Scientist: A glutamate on a loop stands out at this site on the target, a VOC domain-containing protein. The binder is a nanobody, numbered sequentially along its chain.

The target is: MRIDLVTIVVEEYDPAIEFFTELLGFDLVEDSPSLTNDGRPKRWVVVRPPGAETGILLARADGEGQGVAVGNQVAGRVGFFLQVDHFDTAYERMVAAGVEFVTSPRTEPYGRVAVFLDIAGNRWDLLGPA

The starting nanobody is: QVQLVESGGGLVQPGGSLRLSCVASGFTFDDHRSNWFRQAPGKEREFVAGVLKNGRFTYYADSVKGRFTVSRDDAKNTVYLQMNSLKPEDTGVYYCKRLDVELQEHLWGQGTQVTVSS

Folding the sequences together gives this model.
Amino acid sequence: MRIDLVTIVVEEYDPAIEFFTELLGFDLVEDSPSLTNDGRPKRWVVVRPPGAETGILLARADGEGQGVAVGNQVAGRVGFFLQVDHFDTAYERMVAAGVEFVTSPRTEPYGRVAVFLDIAGNRWDLLGPA
Amino acid sequence: QVQLVESGGGLVQPGGSLRLSCVASGFTFDDHRSNWFRQAPGKEREFVAGVLKNGRFTYYADSVKGRFTVSRDDAKNTVYLQMNSLKPEDTGVYYCKRLDVELQEHLWGQGTQVTVSS
Repeated sequence: MRIDLVTIVVEEYDPAIEFFTELLGFDLVEDSPSLTNDGRPKRWVVVRPPGAETGILLARADGEGQGVAVGNQVAGRVGFFLQVDHFDTAYERMVAAGVEFVTSPRTEPYGRVAVFLDIAGNRWDLLGPA
Repeated sequence: QVQLVESGGGLVQPGGSLRLSCVASGFTFDDHRSNWFRQAPGKEREFVAGVLKNGRFTYYADSVKGRFTVSRDDAKNTVYLQMNSLKPEDTGVYYCKRLDVELQEHLWGQGTQVTVSS
């Protein structure tokens, strides 16, 4: 048993796909046409870290109620944890690509950590060995 | 506490250009992303363009890519939308939207009207 997908609510599909693939290095594993329950066009978009089983479903906010959740779906807490094999390499690459970090790297008993924002504004831990 | 005010809208002929401004008061842009949205009469508000705080990642809806450019001037707390090669389909009210990640609030401006017509 595993969590198969975690949803991130975004403003628009293609900018979010670009962020996750180009800036974070995830794979685009699905991008298919779909319909809302009331028949309006939407897309089924899944991005996933290389070699991972769990993916991220990128869901475009539909209506004003979902729009307020963009960047706020975990109430400003760190909601996502990205483990990498080489922290400093990943950190430097992500900074050079334009990823917004809200903390500087620090060393903790569990490894190196820094907090970054995804394209929606949600907080993530970047984690890994030095 | 933070207010966003858009300006620079107007009436322009197809193929013309406009530059929109979004001025923030009470805060700086160094920690927040800024997005532009537009709304045509009878339609839902749609995403146009955005920029992250460091200015290095900009992103655009397909319908405006190559024609519109978003930029920022932190000294003036202002985000710009340069709109070139305007089409009648670009007509609408343009809104600036900002996520205040510390307050966990989305802030909207009141909008500026852009009309592209002969």

Colleague: That is the target's Glu100, which forms a salt bridge with binder Arg33. Nearby, binder Phe57 rests against the target's Glu18, Phe19, Leu23 and Ile119. All structures and binding outcomes here come from computation, not measurement.

Scientist: Would changing the binder's Phe57 to Ser, Val101 to Gln and His106 to Tyr compromise its hold?

Colleague: Yes, severely, by prediction. Besides Phe57's packing, the changes put at risk Val101's contact with target Leu117 and His106's hydrogen bond to the target's Val70 backbone. Serine offers little nonpolar surface, but the candidate has no reliable pose to show what gives way.

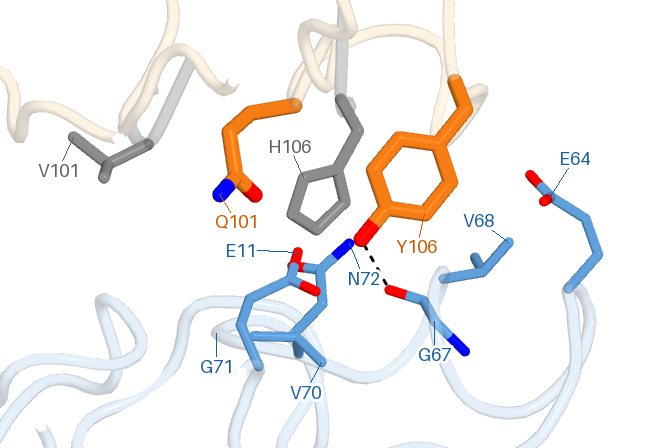
His106 to Tyr and Val101 to Gln near target Val68, Val70 and Asn72, with old side chains gray, new ones orange and target residues blue. The close-ups each come from a single predicted structure, whose polar contacts are dashed; a bond that most other predictions lack is treated as absent in the text.

Scientist: True or false: with Lys53 to Trp, Leu99 to Arg and Val101 to Thr, binding stays about equal?

Colleague: False; predicted binding is far worse. Lys53 lies against target Glu100, and Leu99 grazes the target's loops around Gly71 and Ala120. Bulkier replacements may crowd these spots, though the new placement is too uncertain to tell.

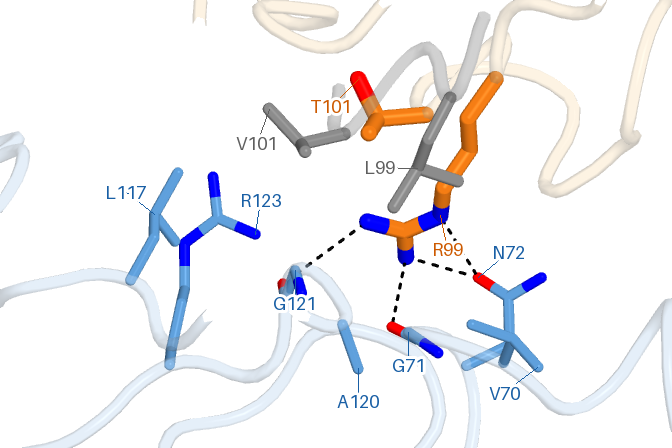
Leu99 to Arg and Val101 to Thr near target Gly71, Leu117 and Ala120.

Scientist: Do Phe57 to Met and Glu102 to Ala gain affinity?

Colleague: No, they reduce predicted affinity. Flexible methionine replaces a flat ring, and alanine cannot keep Glu102's salt bridge to target Arg123. With no dependable pose, neither takes the blame alone.

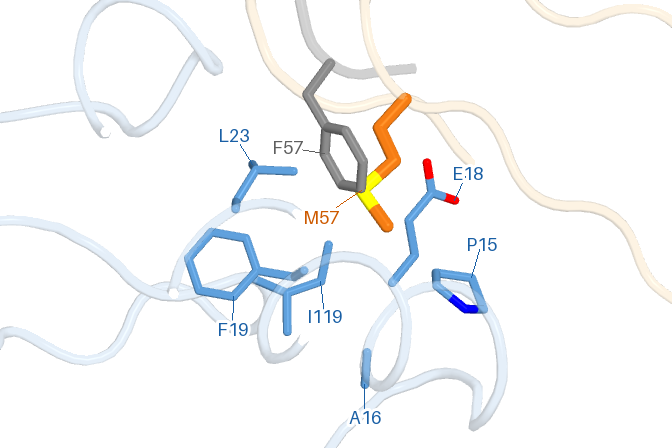
Phe57 to Met near target Glu18, Phe19, Leu23 and Ile119.

Scientist: Would Leu52 to Met with Leu99 to Phe weaken the hold?

Colleague: Yes, the expected loss is large. Leu52 sits against target Glu100, while Leu99 only skims the surface. Both replacements stay hydrophobic, so shape may matter, but the model cannot place this candidate with confidence.

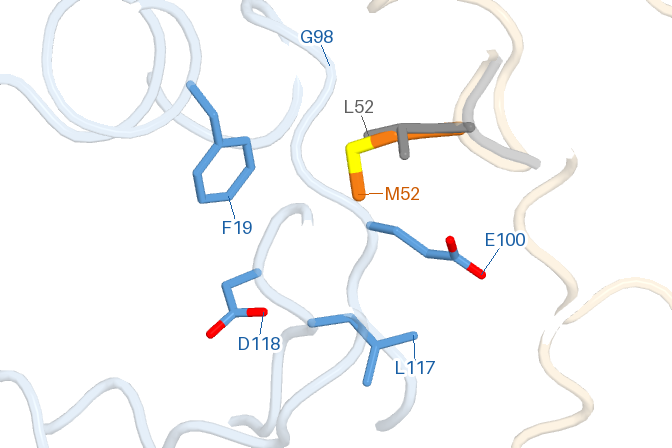
Leu52 to Met near target Phe19, Glu100 and Leu117.

Scientist: Suppose Arg33 to Tyr, Leu99 to Gln and Glu102 to Asp leave binding about equal. True?

Colleague: True, as modelled. Arg33's bonds to the target's Glu100 and its Asp118 and Ile119 backbone give way to a tyrosine that hydrogen-bonds to target Glu11 and contacts Ala120. Gln99 bonds to the target's Ala120 backbone, and Asp102 keeps the bridge to target Arg123. Gains and losses seem to cancel, and the starting design remains the current lead.

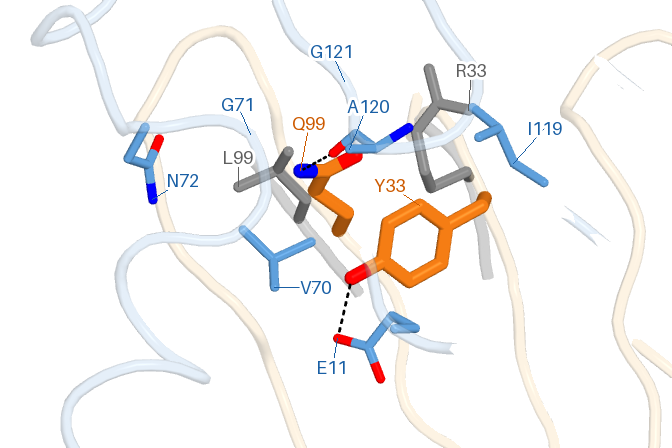
Arg33 to Tyr and Leu99 to Gln near target Glu11, Ile119 and Ala120.

Scientist: Is Leu52 to Thr with Asn54 to Lys a gain in affinity?

Colleague: No, computed affinity falls sharply. Asn54 hydrogen-bonds to the target's Gly98 backbone, a spacing that long lysine may not match, and threonine makes position 52 smaller and more polar. No clear pose emerges to test either idea.

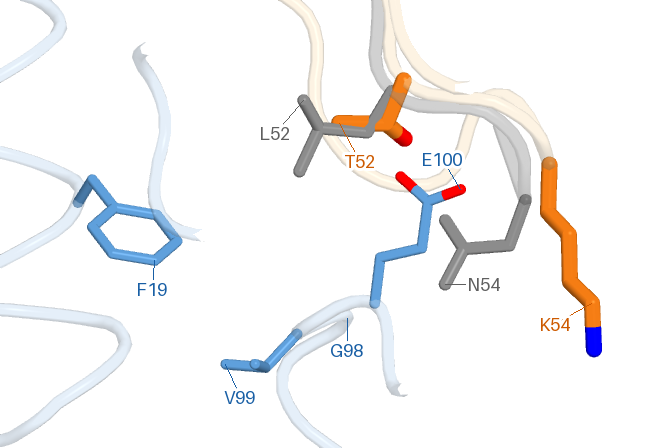
Leu52 to Thr and Asn54 to Lys near target Phe19, Gly98 and Glu100.

Scientist: Would Lys53 to Arg and Glu102 to Thr compromise the hold?

Colleague: Unlikely; it is predicted to tighten. Arg53 still lies against target Glu100, though without lysine's backbone hydrogen bond, and Thr102 gives up the bridge to target Arg123. Meanwhile binder Arg33 switches from target Glu100 to Glu11, and binder His32 picks up the target's Asp118 backbone and Gly121. That rearrangement may explain the gain. Both changes enter the current lead.

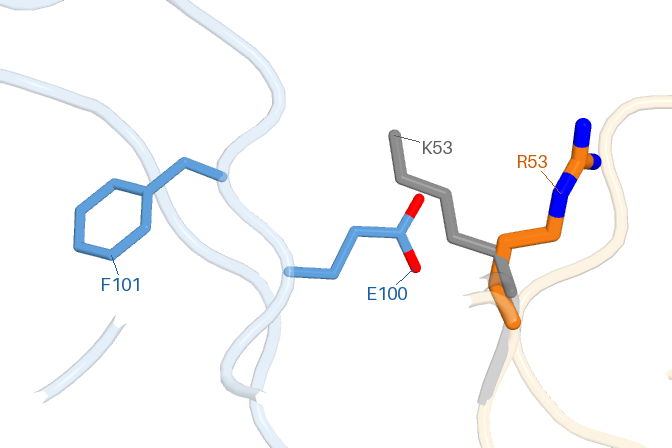
Lys53 to Arg near target Glu100 and Phe101.

Scientist: True or false: Phe57 to Leu, Leu99 to Asn and Gln104 to Gly bind about as well as the current lead?

Colleague: False; the prediction is much worse, with no settled pose. Glycine cannot supply Gln104's side-chain contact with target Asn72, and leucine offers less surface to target Phe19 and Leu23. Leu99 has little contact to lose.

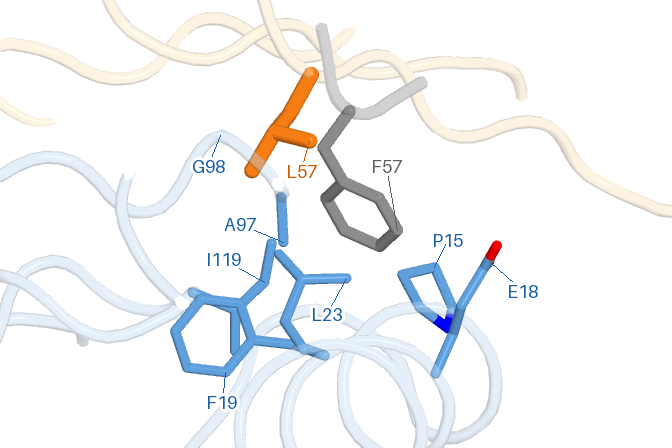
Phe57 to Leu near target Glu18, Phe19 and Leu23.

Scientist: Do Asp30 to Ser, Arg33 to His and Val101 to Thr raise affinity?

Colleague: Yes, predicted affinity improves greatly. Arg33's bridge to target Glu11 goes, but compact His33 bonds to the target's Asp118 backbone, taking over from binder His32, and rests on target Ile119. Where valine only brushed the surface, Thr101's backbone bonds to target Arg123. Binder Arg53 now forms a salt bridge with target Glu100 and reaches Leu117. Position 30 makes no lasting contact either way. The three share the credit and join the current lead.

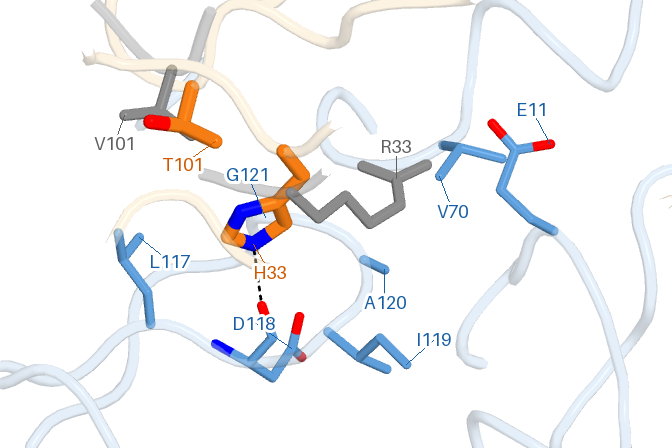
Arg33 to His and Val101 to Thr near target Leu117, Asp118 and Ile119.

Scientist: Would the binder's Thr28 to Ile, His32 to Tyr and Asp100 to Asn loosen the hold?

Colleague: Yes, greatly, in the model. None of these positions touches the target steadily before or after, so the contacts do not explain it.

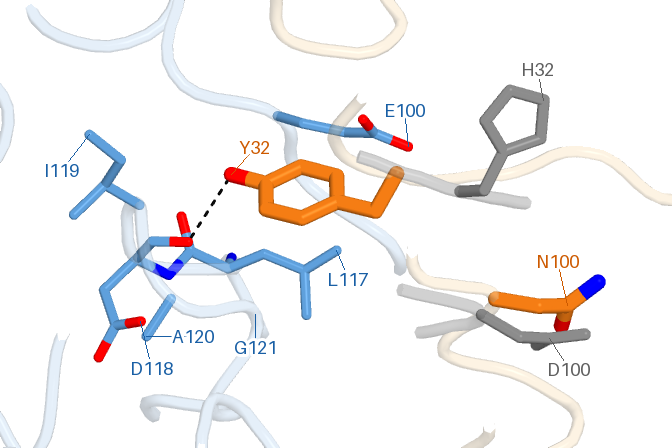
His32 to Tyr and Asp100 to Asn near target Glu100, Leu117 and Asp118.

Scientist: The claim is that Arg53 to Ala, Arg56 to Tyr and Phe57 to Ile leave binding about equal. Is it true?

Colleague: False; expected binding is far weaker. Alanine cannot bridge to target Glu100, tyrosine is unlikely to copy Arg56's bonds to the target's Val95 and Ala96 backbone, and isoleucine lacks Phe57's ring. These are inferences, since the candidate finds no convincing position.

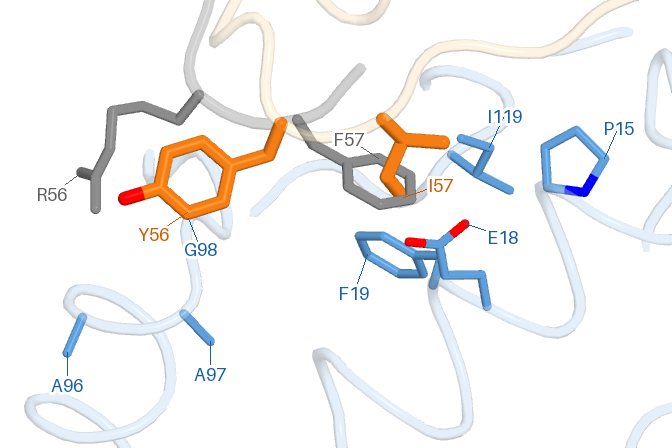
Phe57 to Ile and Arg56 to Tyr near target Phe19, Ala96 and Ile119.

Scientist: Do His32 to Tyr, Leu52 to Val and Leu103 to Thr gain affinity?

Colleague: Yes, computed affinity improves. Val52 keeps leucine's contact with target Ile119 and lets go of Phe19. Binder Asn54 adds a backbone bond to target Glu100, and binder Phe37 regains its contact with target Glu11. Perhaps the smaller valine lets the loop settle, but nothing isolates it. Positions 32 and 103 still lack steady contacts, and Tyr32, part of an earlier loss, is tolerated here. All three pass into the current lead.

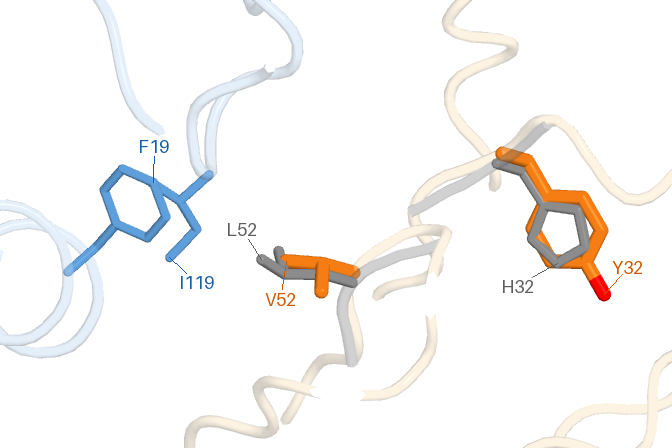
Leu52 to Val and His32 to Tyr near target Phe19 and Ile119.

Scientist: Would Arg53 to Thr and Phe57 to Leu compromise the hold?

Colleague: Yes, heavily, the model predicts. Thr53 hydrogen-bonds to target Glu100 but loses the salt bridge and the contact with Leu117. Leu57 keeps the target's Phe19 and Leu23 and adds Gly98, but loses Glu18 and Ile119. Binder His33 also shifts from target Asp118 toward Glu100. The new hydrogen bonds apparently cannot replace the lost charge pairing and packing.

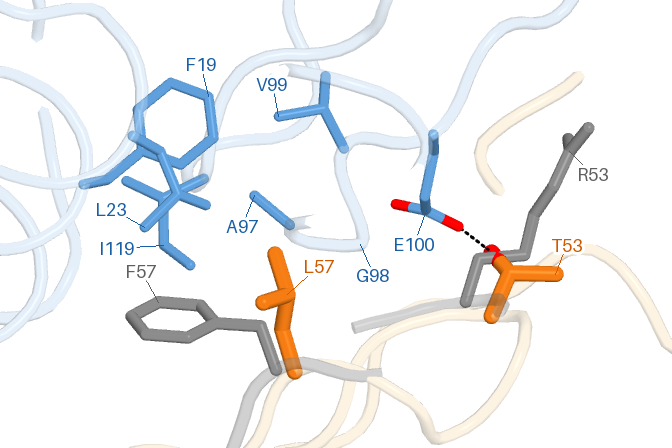
Phe57 to Leu and Arg53 to Thr near target Phe19, Leu23, Glu100 and Ile119.

Scientist: True or false: Val52 to Ser with Leu99 to Ile matches the current lead?

Colleague: False; predicted binding drops steeply, and the pose becomes uncertain. Polar serine probably covers target Ile119 less well than valine. Leu99 hardly meets the target, though a branch nearer the backbone could alter its loop.

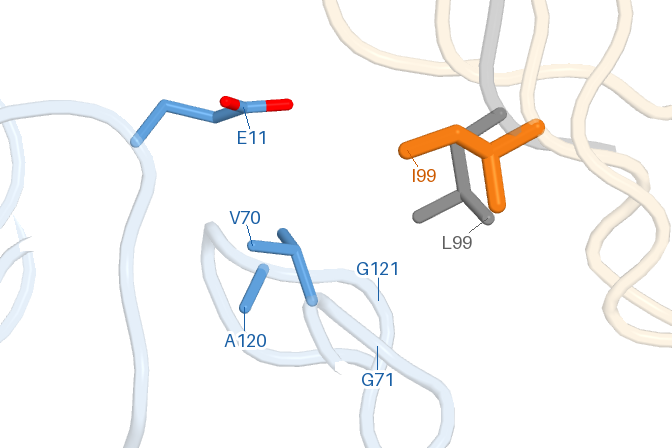
Leu99 to Ile near target Val70, Gly71 and Ala120.

Scientist: Do Asn35 to Lys, Arg53 to Lys and Asn54 to Tyr improve affinity?

Colleague: No, modelled affinity is much lower. Lys53 keeps a positive charge, but tyrosine may not fit where Asn54 bonds to target Gly98 and Glu100. Asn35 only grazes target Glu11, and lysine there could be too long. Without a trustworthy pose, the cause stays open.

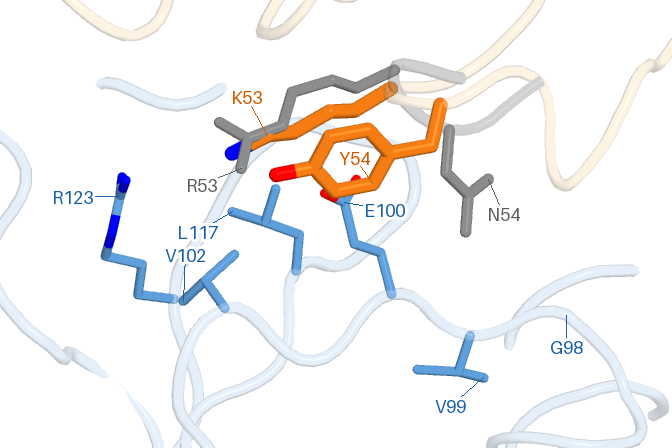
Arg53 to Lys and Asn54 to Tyr, laid onto the earlier design's pose, near target Gly98, Glu100 and Leu117.

Scientist: Which design comes out best overall?

Colleague: The current lead, carrying Ser30, Tyr32, His33, Val52, Arg53, Thr101, Thr102 and Thr103. It is predicted to bind far better than the start, with a confidently modelled interface.

Its sequence is: QVQLVESGGGLVQPGGSLRLSCVASGFTFSDYHSNWFRQAPGKEREFVAGVVRNGRFTYYADSVKGRFTVSRDDAKNTVYLQMNSLKPEDTGVYYCKRLDTTTQEHLWGQGTQVTVSS

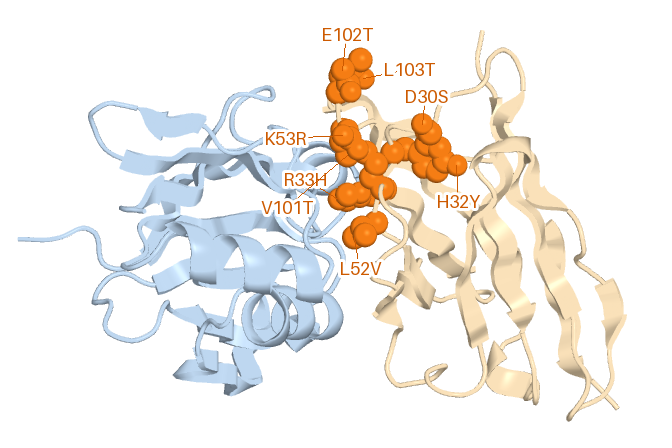
The whole final complex, with the target pale blue, the binder pale orange and side chains that differ from the start as orange spheres.

Scientist: What does this target want from a binder?

Colleague: The predictions favor an aromatic Phe57 over the target's Phe19, Leu23 and Ile119, with small, nonpolar Val52 and compact His33 also against Ile119. They favor Arg53's long, positive side chain for target Glu100 and Leu117, and hydrogen-bond donors, Asn54 and Arg56, for the target backbone from Val95 to Gly98. Around this core, binder Phe37, Phe47 and Tyr59 supply aromatic packing, Lys97 pairs with target Glu11, and Thr101, Gln104 and His106 hold target Arg123, Asn72 and Val70 respectively. A salt bridge to target Arg123 appears dispensable.

They argue against replacing Phe57, shortening Arg53, enlarging Asn54 or making position 52 polar, and no candidate that changes Leu99 improves. Since every change comes with others, these preferences are inferred from combinations.